The target was an AlpA family phage regulatory protein from Alphaproteobacteria: MKDVIRFVSKKGLKEFVPYSPQHIDRLEKAGRFPKRVKLGPGRVAWVLSEIEDWIQGIVAKRDAKTAS

The starting binder was an antibody Fv: VH: QVQLVQSGAEVKKPGSSVKVSCKASGYTFTSNVYSWVRQAPGQGLEYLGYIDAYDGETNYNEKFKGRVTITADKSTSTAYMELSSLRSEDTAVYYCARTPAYYYYGKGLQVWGQGTMVTVSS VL: DVVMTQSPLSLPVTLGQPASISCRSSQSGQSYNGNFYVNWFQQRPGQSPRRLIYKASKRASGVPDRFSGSGSGTDFTLKISRVEAEDVGVYYCMQNYYALITFGQGTKLEIK

Computed backbone of the complex, before any changes:
């Protein structure tokens, strides 16, 4: 069975990261957050697996510091 | 297209230092983590460490502790790797590679430079 | 440190035949979602490495579908369904889960 791509709305992002929409926008513009996908005029989302990978990367970066 | 262009080949004596540059183009420099990987002749790939071009945070392979320094210059969009106290076993091709700063886990080393040959001999 | 062990180290293959390369990690790099952050790279003679596979099984952009990756836990496999002349080179697995990136030793694929 092939992987299923799942989307997360901007509102739904708060289930994963405790950031304001403005902070998410700022991080994305700086290249510090996964890029949005345009679903149509005025509709945006993020790929769930990319958000999950981003979270894991934060944890991995912390763990790399404490391990050294 | 995003490109990483490295400085030219170097011949060095044991005990000296080398500083290899990696210039990024066609891309926002501070959006990336820049990694350094080396490859001795006929050998495999060995990871040296990285710098986050946004805040300057580094992490180094313990094997090279105290000998490797990785830096970034935002004004020139250039990352550097300096290796000191060179030995003959440091003879290798040195590659820079980039990863988006937001870390798609498992997507490391997406774009590679052309490599820089560093030869350490008497 | 996570040690990545490849086998075989040398792989002569007849054109058009399948090839399989194994990679074992000394510890699991599984994320909280069950993902394995193992990558495969190809290095053609005289060239920089190129990413083929990420997250154990996903093909990178522009990689032909004859390349596939699989595995879980500590055991991972790169397969080429039908080897072509352009596939000659050295293949590396790499883990990018915790701390420091580490590579396997490489597998040299040659046409016999």
């Amino acid at each position: 069975m092939k992987d299923v791509i799942r989307f997360v709305s901007k509102k739904g992002l708060k289930e994963f990261v405790p950031y304001s929409p403005q902070h998410i926008d700022r991080l994305e513009k700086a290249g510090r957050f996964p890029k949005r996908v345009k679903l149509g005029p005025g509709r945006v989302a993020w790929v769930l697996s990319e958000i999950e990978d981003w979270i894991q990367g934060i944890v991995a970066k912390r763990d790399a510091k404490t391990a050294s | 297209q995003v490109q990483l262009v490295q400085s030219g080949a170097e011949v060095k004596k044991p005990g000296s230092s080398v500083k290899v540059s990696c210039k990024a183009s066609g891309y926002t420099f501070t959006s990336n983590v820049y990694s350094w990987v080396r490859q001795a002749p006929g050998q495999g790939l060995e990871y040296l460490g990285y710098i986050d071009a946004y805040d300057g945070e580094t992490n180094y392979n313990e094997k090279f502790k105290g000998r490797v320094t990785i830096t970034a210059d935002k004004s020139t969009s250039t990352a550097y790797m300096e290796l000191s106290s060179l030995r003959s076993e440091d003879t290798a091709v040195y590659y820079c590679a980039r990863t988006p700063a937001y870390y798609y886990y498992g997507k490391g080393l997406q774009v590679w430079g052309q490599g820089t040959m560093v030869t350490v001999s008497s | 440190d996570v040690v990545m062990t490849q086998s075989p180290l040398s792989l002569p293959v007849t054109l058009g035949q399948p090839a399989s390369i194994s990679c074992r990690s000394s510890q699991s790099g599984q994320s909280y979602n069950g993902n394995f952050y193992v990558n495969w790279f190809q290095q053609r003679p005289g060239q920089s490495p190129r990413r083929l596979i990420y997250k154990a099984s996903k093909r990178a952009s522009g990689v032909p579908d004859r390349f596939s990756g699989s595995g879980s836990g500590t055991d991972f496999t790169l397969k080429i369904s039908r080897v072509e002349a352009e596939d000659v080179g050295v293949y590396y697995c790499m883990q990018n889960y915790y701390a420091l990136i580490t590579f396997g030793q490489g597998t040299k694929l040659e046409i016999k």

The site comprised a helical stretch of the target around E52 to K61, the neighbouring segment from A30 to K35, and outlying residues such as D3 and A64. Broadly, the antibody's heavy chain (HC) faced the basic R32 and K61, while its light chain (LC) faced the acidic E52 and D53 and the polar Q56. Antibody residues carry a chain label and are numbered sequentially along each chain; unlabelled residues are the target's. All structures and effects on binding described here were computed by a predictive model, not measured in a laboratory.

Round 1 introduced HC E57S in CDR-H2, and predicted binding was essentially unchanged. The glutamate had formed salt bridges with K61 and K65, whereas the short, neutral serine only grazed K61. These bridges appeared dispensable, perhaps because HC D52 also paired with K61. The starting design remained the current lead.

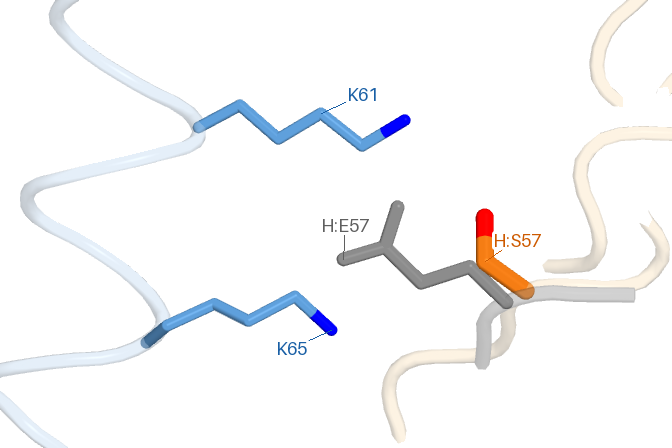
HC E57S beside K61 and K65, with the old side chain in gray, the new one in orange and target residues in blue. Dashes in these pictures mark polar contacts in a single prediction; a bond that most other predictions lack is treated as absent in the text.

In round 2, HC G106V in CDR-H3 was superior by the score and was carried forward. Glycine had made no lasting contact, but valine packed against D53. Its branched side chain probably added useful surface against the helix, and may also have restrained a flexible loop.

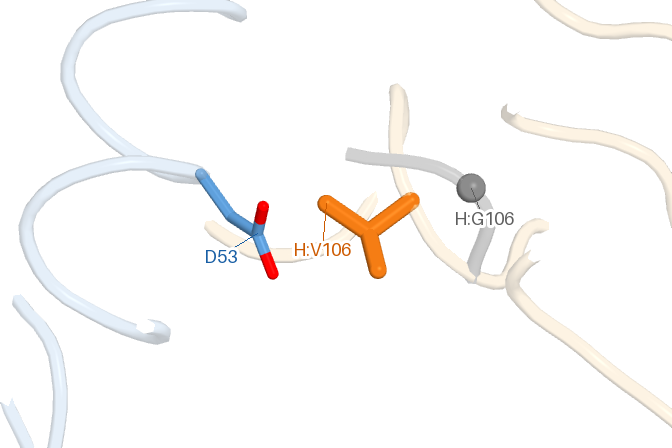
HC G106V with D53 of the target.

Round 3 paired HC N32Y in CDR-H1 with LC Y37L in CDR-L1 and came out about level with the current lead, so neither was kept. HC position 32 engaged the target in neither form. LC Y37 had hydrogen-bonded to D53 and rested against D53 and Q56, while leucine merely brushed Q56. The pose shifted: HC Y103 met D53, HC V106 met Q56 and LC Y98 reached A67, while HC Y105 left G57 and LC N35 lost a hydrogen bond to D53. The new packing may have offset the losses.

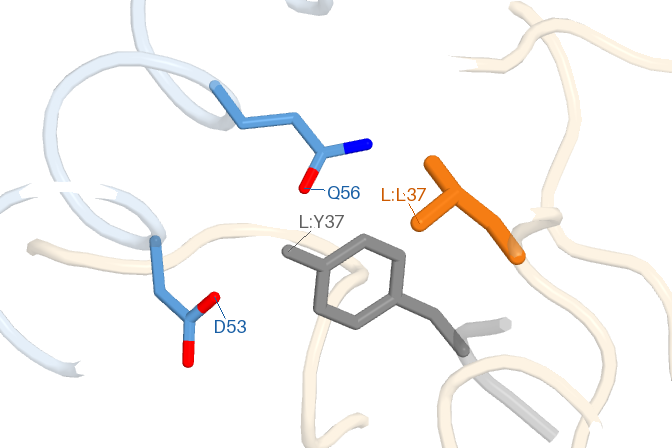
LC Y37L with D53 and Q56.

Round 4 combined HC A101L, LC S31A and LC Y37D, giving a variant that was predicted to bind more weakly and was dropped. In the current lead, HC A101 of CDR-H3 lay against R32, LC S31 of CDR-L1 against Q56, and LC Y37 against D53 and Q56. The variant could not be placed reliably, so its contacts were unknown. An aspartate facing D53 might have been repelled, but no single mutation could be blamed.

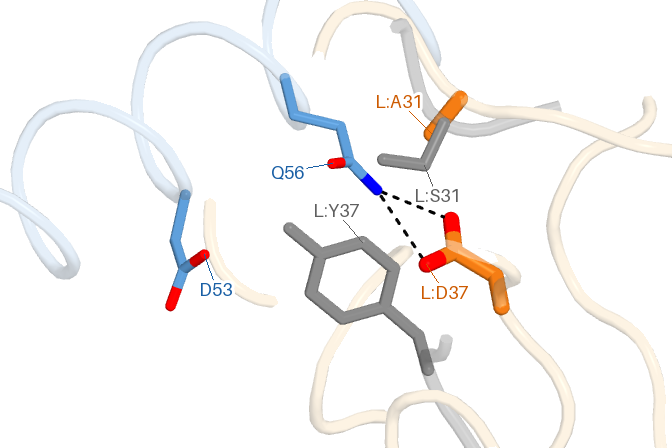
LC Y37D and LC S31A, shown with D53 and Q56.

HC K107Q, tried in CDR-H3 in round 5, made no appreciable difference to the score and was not retained. Lysine had no stable partner on the target, and glutamine only skimmed D53. HC S31 gained a hydrogen bond to the A30 backbone as LC N35 lost its bond to D53, plausibly an even trade.

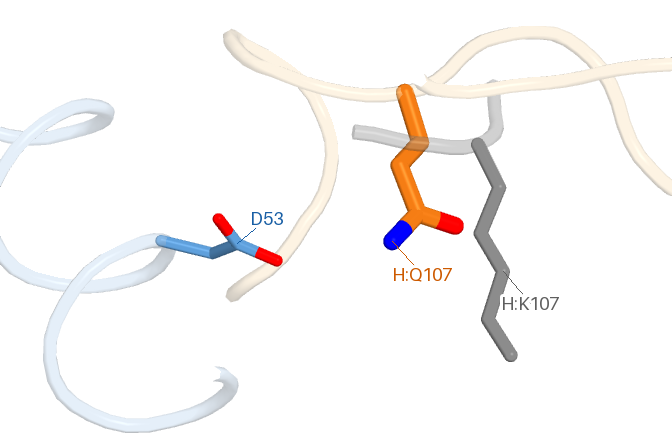
HC K107Q near D53.

With HC A53P in CDR-H2 and HC Y105S in CDR-H3, the round 6 design was predicted to bind more tightly and became the current lead. The tyrosine had lain across G57, A60 and K61; serine instead packed against Q56 and hydrogen-bonded to the backbone of G57. HC Y104 also reached K61, and the LC Q30 backbone bonded to Q56. A smaller residue may have let the loop settle against the helix where glycine left it exposed. HC position 53 stayed out of contact, although proline could have stiffened its loop, so the credit could not be divided.

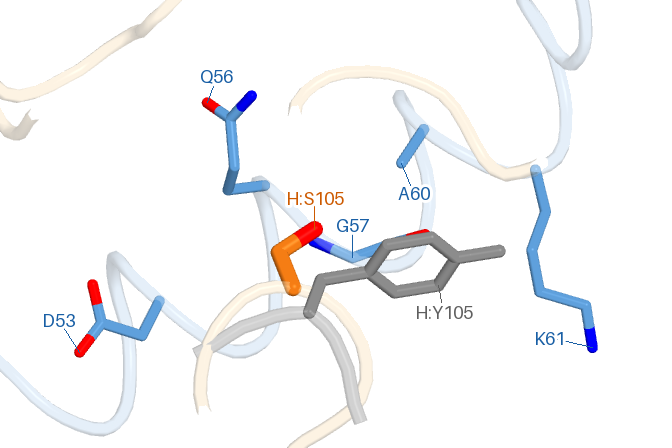
HC Y105S alongside Q56, G57, A60 and K61.

Round 7 brought together HC E57D, HC K107Q and, in CDR-L3, LC Y97R. The result was superior by the score, and all three were carried forward. Aspartate preserved the salt bridge to K61 on a shorter side chain, while HC Q107 made no persistent contact. LC Y97 had only grazed Q56 and A60, but LC R97 hydrogen-bonded to Q56 through its backbone, so a direct role for its charge was not evident. In CDR-L1, LC S31 gained a hydrogen bond to Q56, and LC Y32 packed against Q56 and bonded to the E52 backbone. This light chain network apparently outweighed the loss of the contacts that HC Y104 and HC S105 had just acquired.

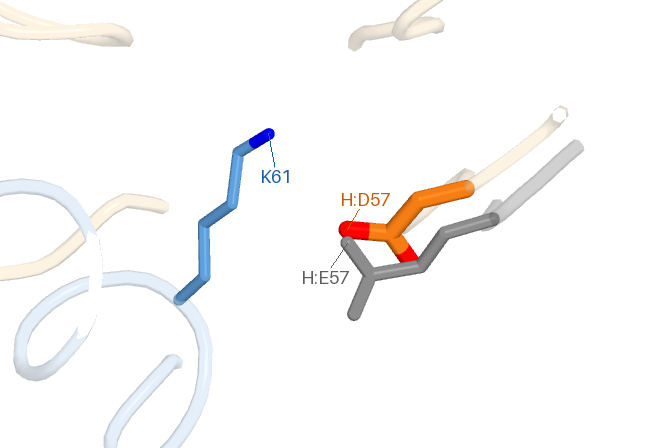
HC E57D with K61.

In round 8, the set HC V33I, HC A101N and HC S105A was inferior by the score and was discarded. Either residue at HC position 33, in CDR-H1, scarcely reached K61. HC N101 packed against R32 as alanine had, and HC position 105 exchanged faint contacts with G57 and K61 for faint ones with D53 and G57. The contacts did not explain the decline.

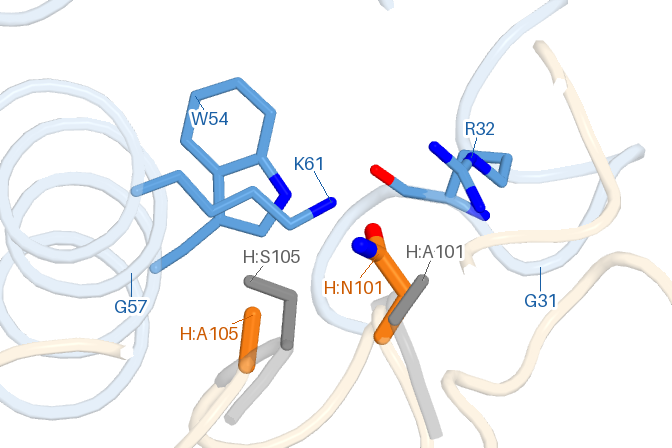
HC A101N and HC S105A among G31, R32, W54, G57 and K61.

Round 9 joined LC Y37L to LC N96T in CDR-L3; predicted binding was far weaker, and the current lead stood. LC position 96 lay off the interface before and after. Leucine still packed against Q56 but gave up the hydrogen bond and packing with D53. LC Y32 and LC N33 also lost their bonds to the E52 backbone, and HC Y104 left G57. The missing tyrosine was the likelier cause, though this pair alone could not establish it.

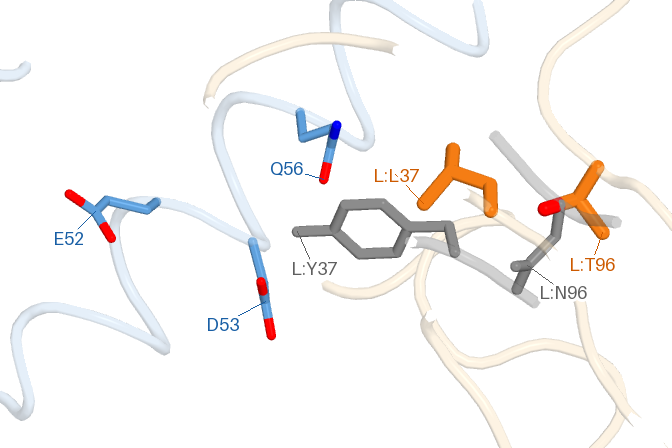
LC Y37L and LC N96T with E52, D53 and Q56.

The round 10 mutations, HC P100Y and HC Y104N in CDR-H3 and LC K58N in CDR-L2, were together inferior by the score and were set aside. HC Y104 had covered D53, Q56 and G57, and LC K58 had formed a salt bridge with D3. Neither asparagine kept hold of the target, and HC position 100 had no regular contact in either form. Losing the aromatic surface, the charge pair or the proline's constraint on the loop could each have mattered.

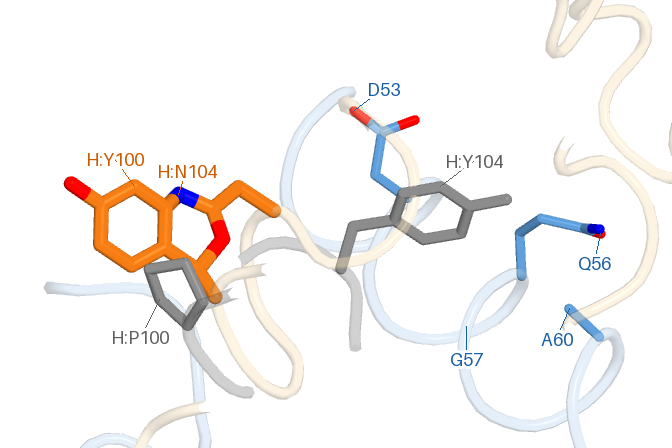
HC Y104N and HC P100Y with D53, Q56, G57 and A60.

Round 11 tested LC Q30L alone, and the variant was predicted to bind far more weakly, so glutamine stayed. Neither residue held a steady contact with the target. Yet the adjacent LC S31 lost its hydrogen bond to Q56, LC Y32 lost its bond to the E52 backbone, and HC Y104 came away from G57. The glutamine may have acted indirectly, helping to shape CDR-L1 so that its neighbours met the helix.

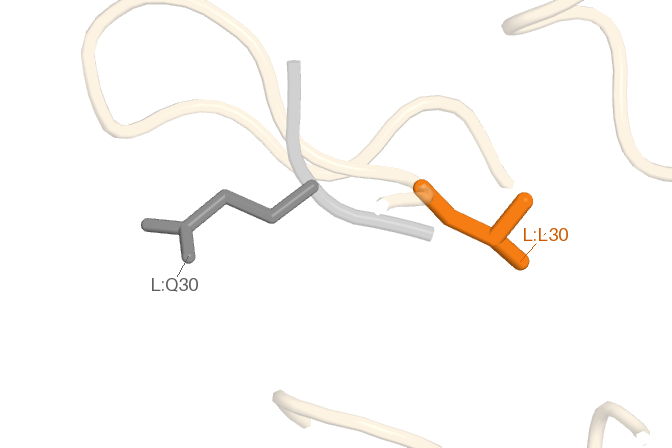
LC Q30L, with the old binder laid onto the new pose and no target residue near enough to draw.

Round 12 made HC Y54D, HC A101D and LC Y32L, a combination that was far inferior by the score and went no further. HC Y54 of CDR-H2 and HC A101 had both packed against R32, while LC Y32 had bonded to the E52 backbone and leaned on I55 and Q56. No dependable pose emerged for the variant. Aspartates near an arginine might seem complementary, but here they apparently could not make up for the packing and hydrogen bonding of the replaced residues.

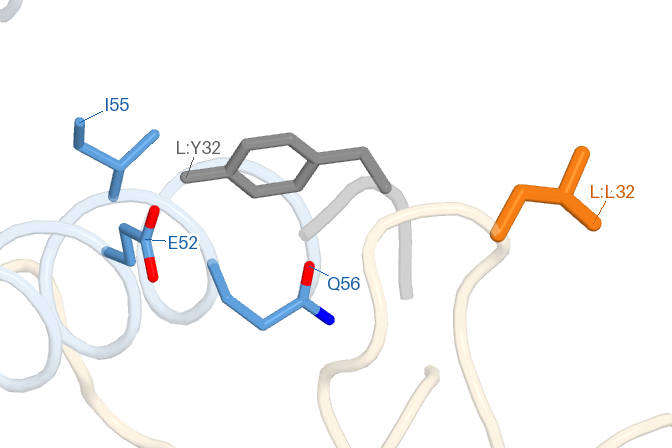
LC Y32L with E52, I55 and Q56, the variant laid onto the earlier design's pose.

In round 13, HC N32D, HC Y102F and LC S31G weakened predicted binding and were not adopted. HC position 32 remained at the fringe of R32. In CDR-H3, phenylalanine kept the tyrosine's packing with G31, F33 and P34, but lost K35 and the backbone-to-backbone hydrogen bond with G31. LC G31, lacking a hydroxyl, gave up serine's bond to Q56, and LC Y32 traded its bond to E52 for one from its own backbone to Q56. Either missing hydroxyl could have contributed.

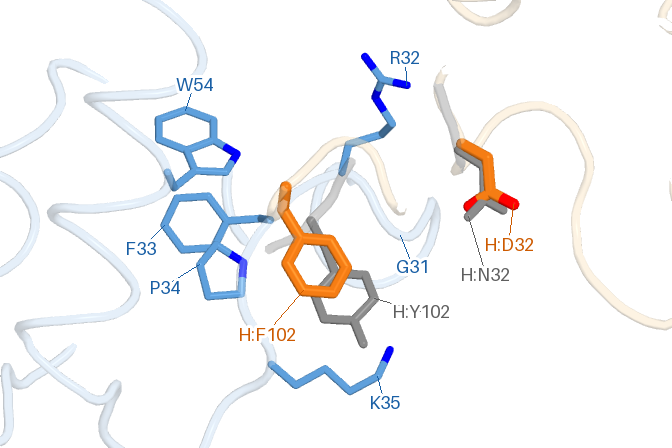
HC Y102F and HC N32D with G31, R32, F33, P34, K35 and W54.

Round 14 examined LC Y37L by itself; it was far inferior by the score and was rejected. Leucine lost D53 and hardly reached Q56. The bonds from LC N33 to E52 and from LC R97 to Q56 disappeared, as did the packing of HC Y104 against G57. New contacts of HC Y102 with W54, HC Y103 with D53 and HC Y104 with K61 did not compensate. This mutation could thus account for round 9, suggesting that the tyrosine's reach and hydroxyl anchored the light chain at D53. Its tolerance in round 3 may have depended on the earlier design, the accompanying mutation or the shifted pose.

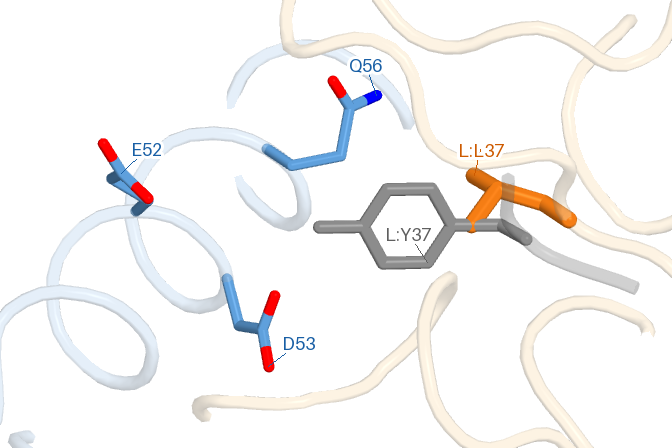
LC Y37L beside E52, D53 and Q56.

HC V33I, taken alone in round 15, left predicted binding about the same, and valine was kept. Both side chains only brushed K61, so the extra carbon found little to do. The decline in round 8 therefore more probably involved HC A101N, HC S105A or the combination.

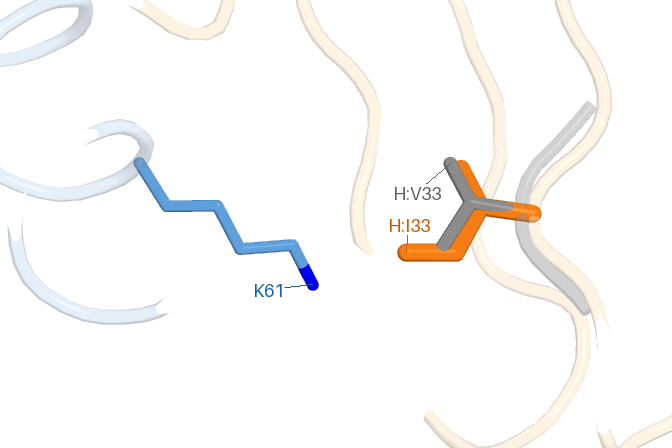
HC V33I near K61.

Round 16 introduced LC Y32F, which was predicted to bind more weakly and was not kept. The ring still packed against I55 and Q56, and now against E52, but could no longer hydrogen-bond to the E52 backbone. LC N33 lost its own bond to that backbone, and HC Y104 left G57. Since only a hydroxyl had been removed, that group probably helped hold the loop in register with the helix.

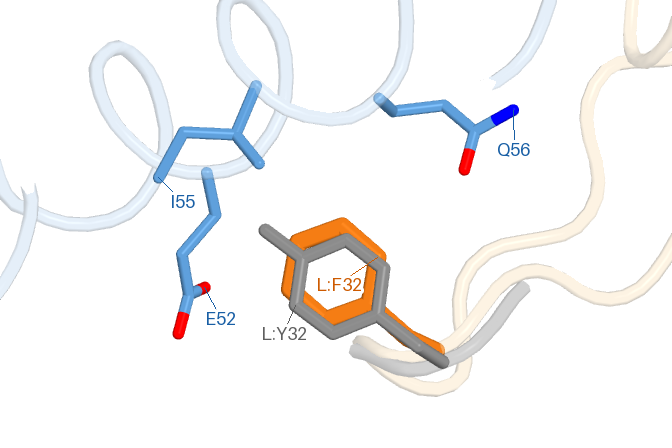
LC Y32F with E52, I55 and Q56.

Round 17 combined HC N59G in CDR-H2, LC N35L in CDR-L1 and LC A99Y in CDR-L3, and was inferior to the current lead by the score. The light touches of HC N59 on A64 and LC N35 on D53 vanished. LC A99 had packed against K61 and shared a backbone hydrogen bond with A60, whereas tyrosine found no stable contact. HC Y50 and HC D52 also parted from K61, and LC S31 lost its bond to Q56, although HC D55 picked up a salt bridge to K61 and new packing appeared at E52 and A60. The bulky ring may not have fitted where alanine approached the helix, but it was not tested alone.

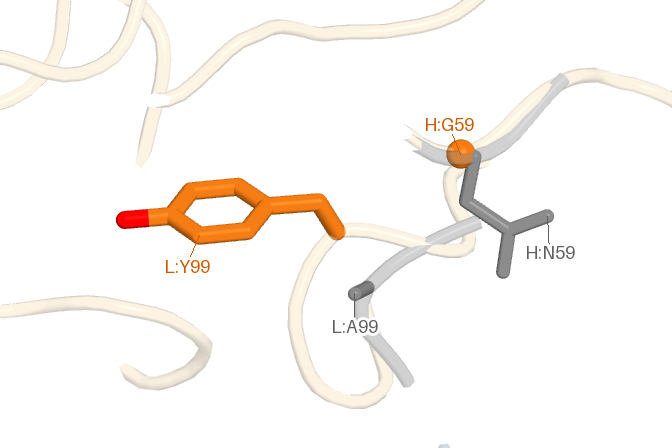
LC A99Y and HC N59G, with the old binder laid onto the new pose and no target residue near enough to draw.

The best design overall came from round 7 and carried HC A53P, HC E57D, HC Y105S, HC G106V, HC K107Q and LC Y97R. It was far superior to the start by the score, and its interface was predicted with moderate confidence.

Its sequence was: VH: QVQLVQSGAEVKKPGSSVKVSCKASGYTFTSNVYSWVRQAPGQGLEYLGYIDPYDGDTNYNEKFKGRVTITADKSTSTAYMELSSLRSEDTAVYYCARTPAYYYSVQGLQVWGQGTMVTVSS VL: DVVMTQSPLSLPVTLGQPASISCRSSQSGQSYNGNFYVNWFQQRPGQSPRRLIYKASKRASGVPDRFSGSGSGTDFTLKISRVEAEDVGVYYCMQNRYALITFGQGTKLEIK

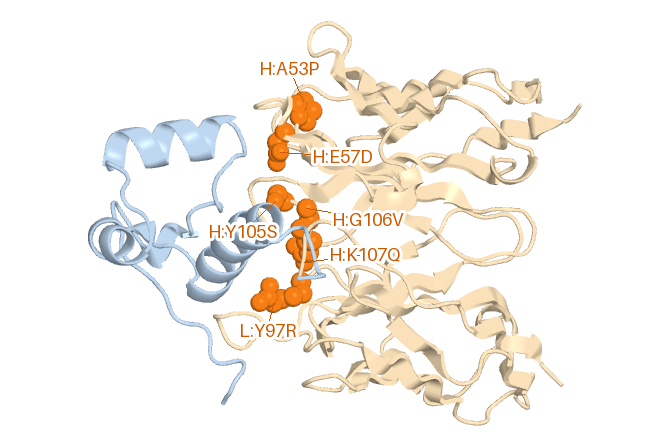
The final complex, with the target in pale blue, the binder in pale orange and side chains that differ from the start as orange spheres.

The predictions favored a binder that met E52, D53 and Q56 with hydrogen bonds as well as packing. The clearest preferences were for tyrosines at LC positions 32 and 37, supported by glutamine at LC position 30. In CDR-H3 they favored valine at HC position 106 against D53. Evidence from combined mutations, and so less certain, pointed to serines at HC position 105 and LC position 31, tyrosines at HC positions 102 and 104, and small side chains at HC position 101 and LC position 99. Around this core, the favored design laid HC Y54 against R32 and matched charges, with HC D52 facing R32 and K61, LC K55 facing D53 and LC K58 facing D3, although the acid at HC position 57 had seemed optional at the start. The changes to avoid, by these predictions, were stripping polar groups from CDR-L1 and, more tentatively, replacing the packing around R32 with acids or adding bulk where an alanine already lay against the target.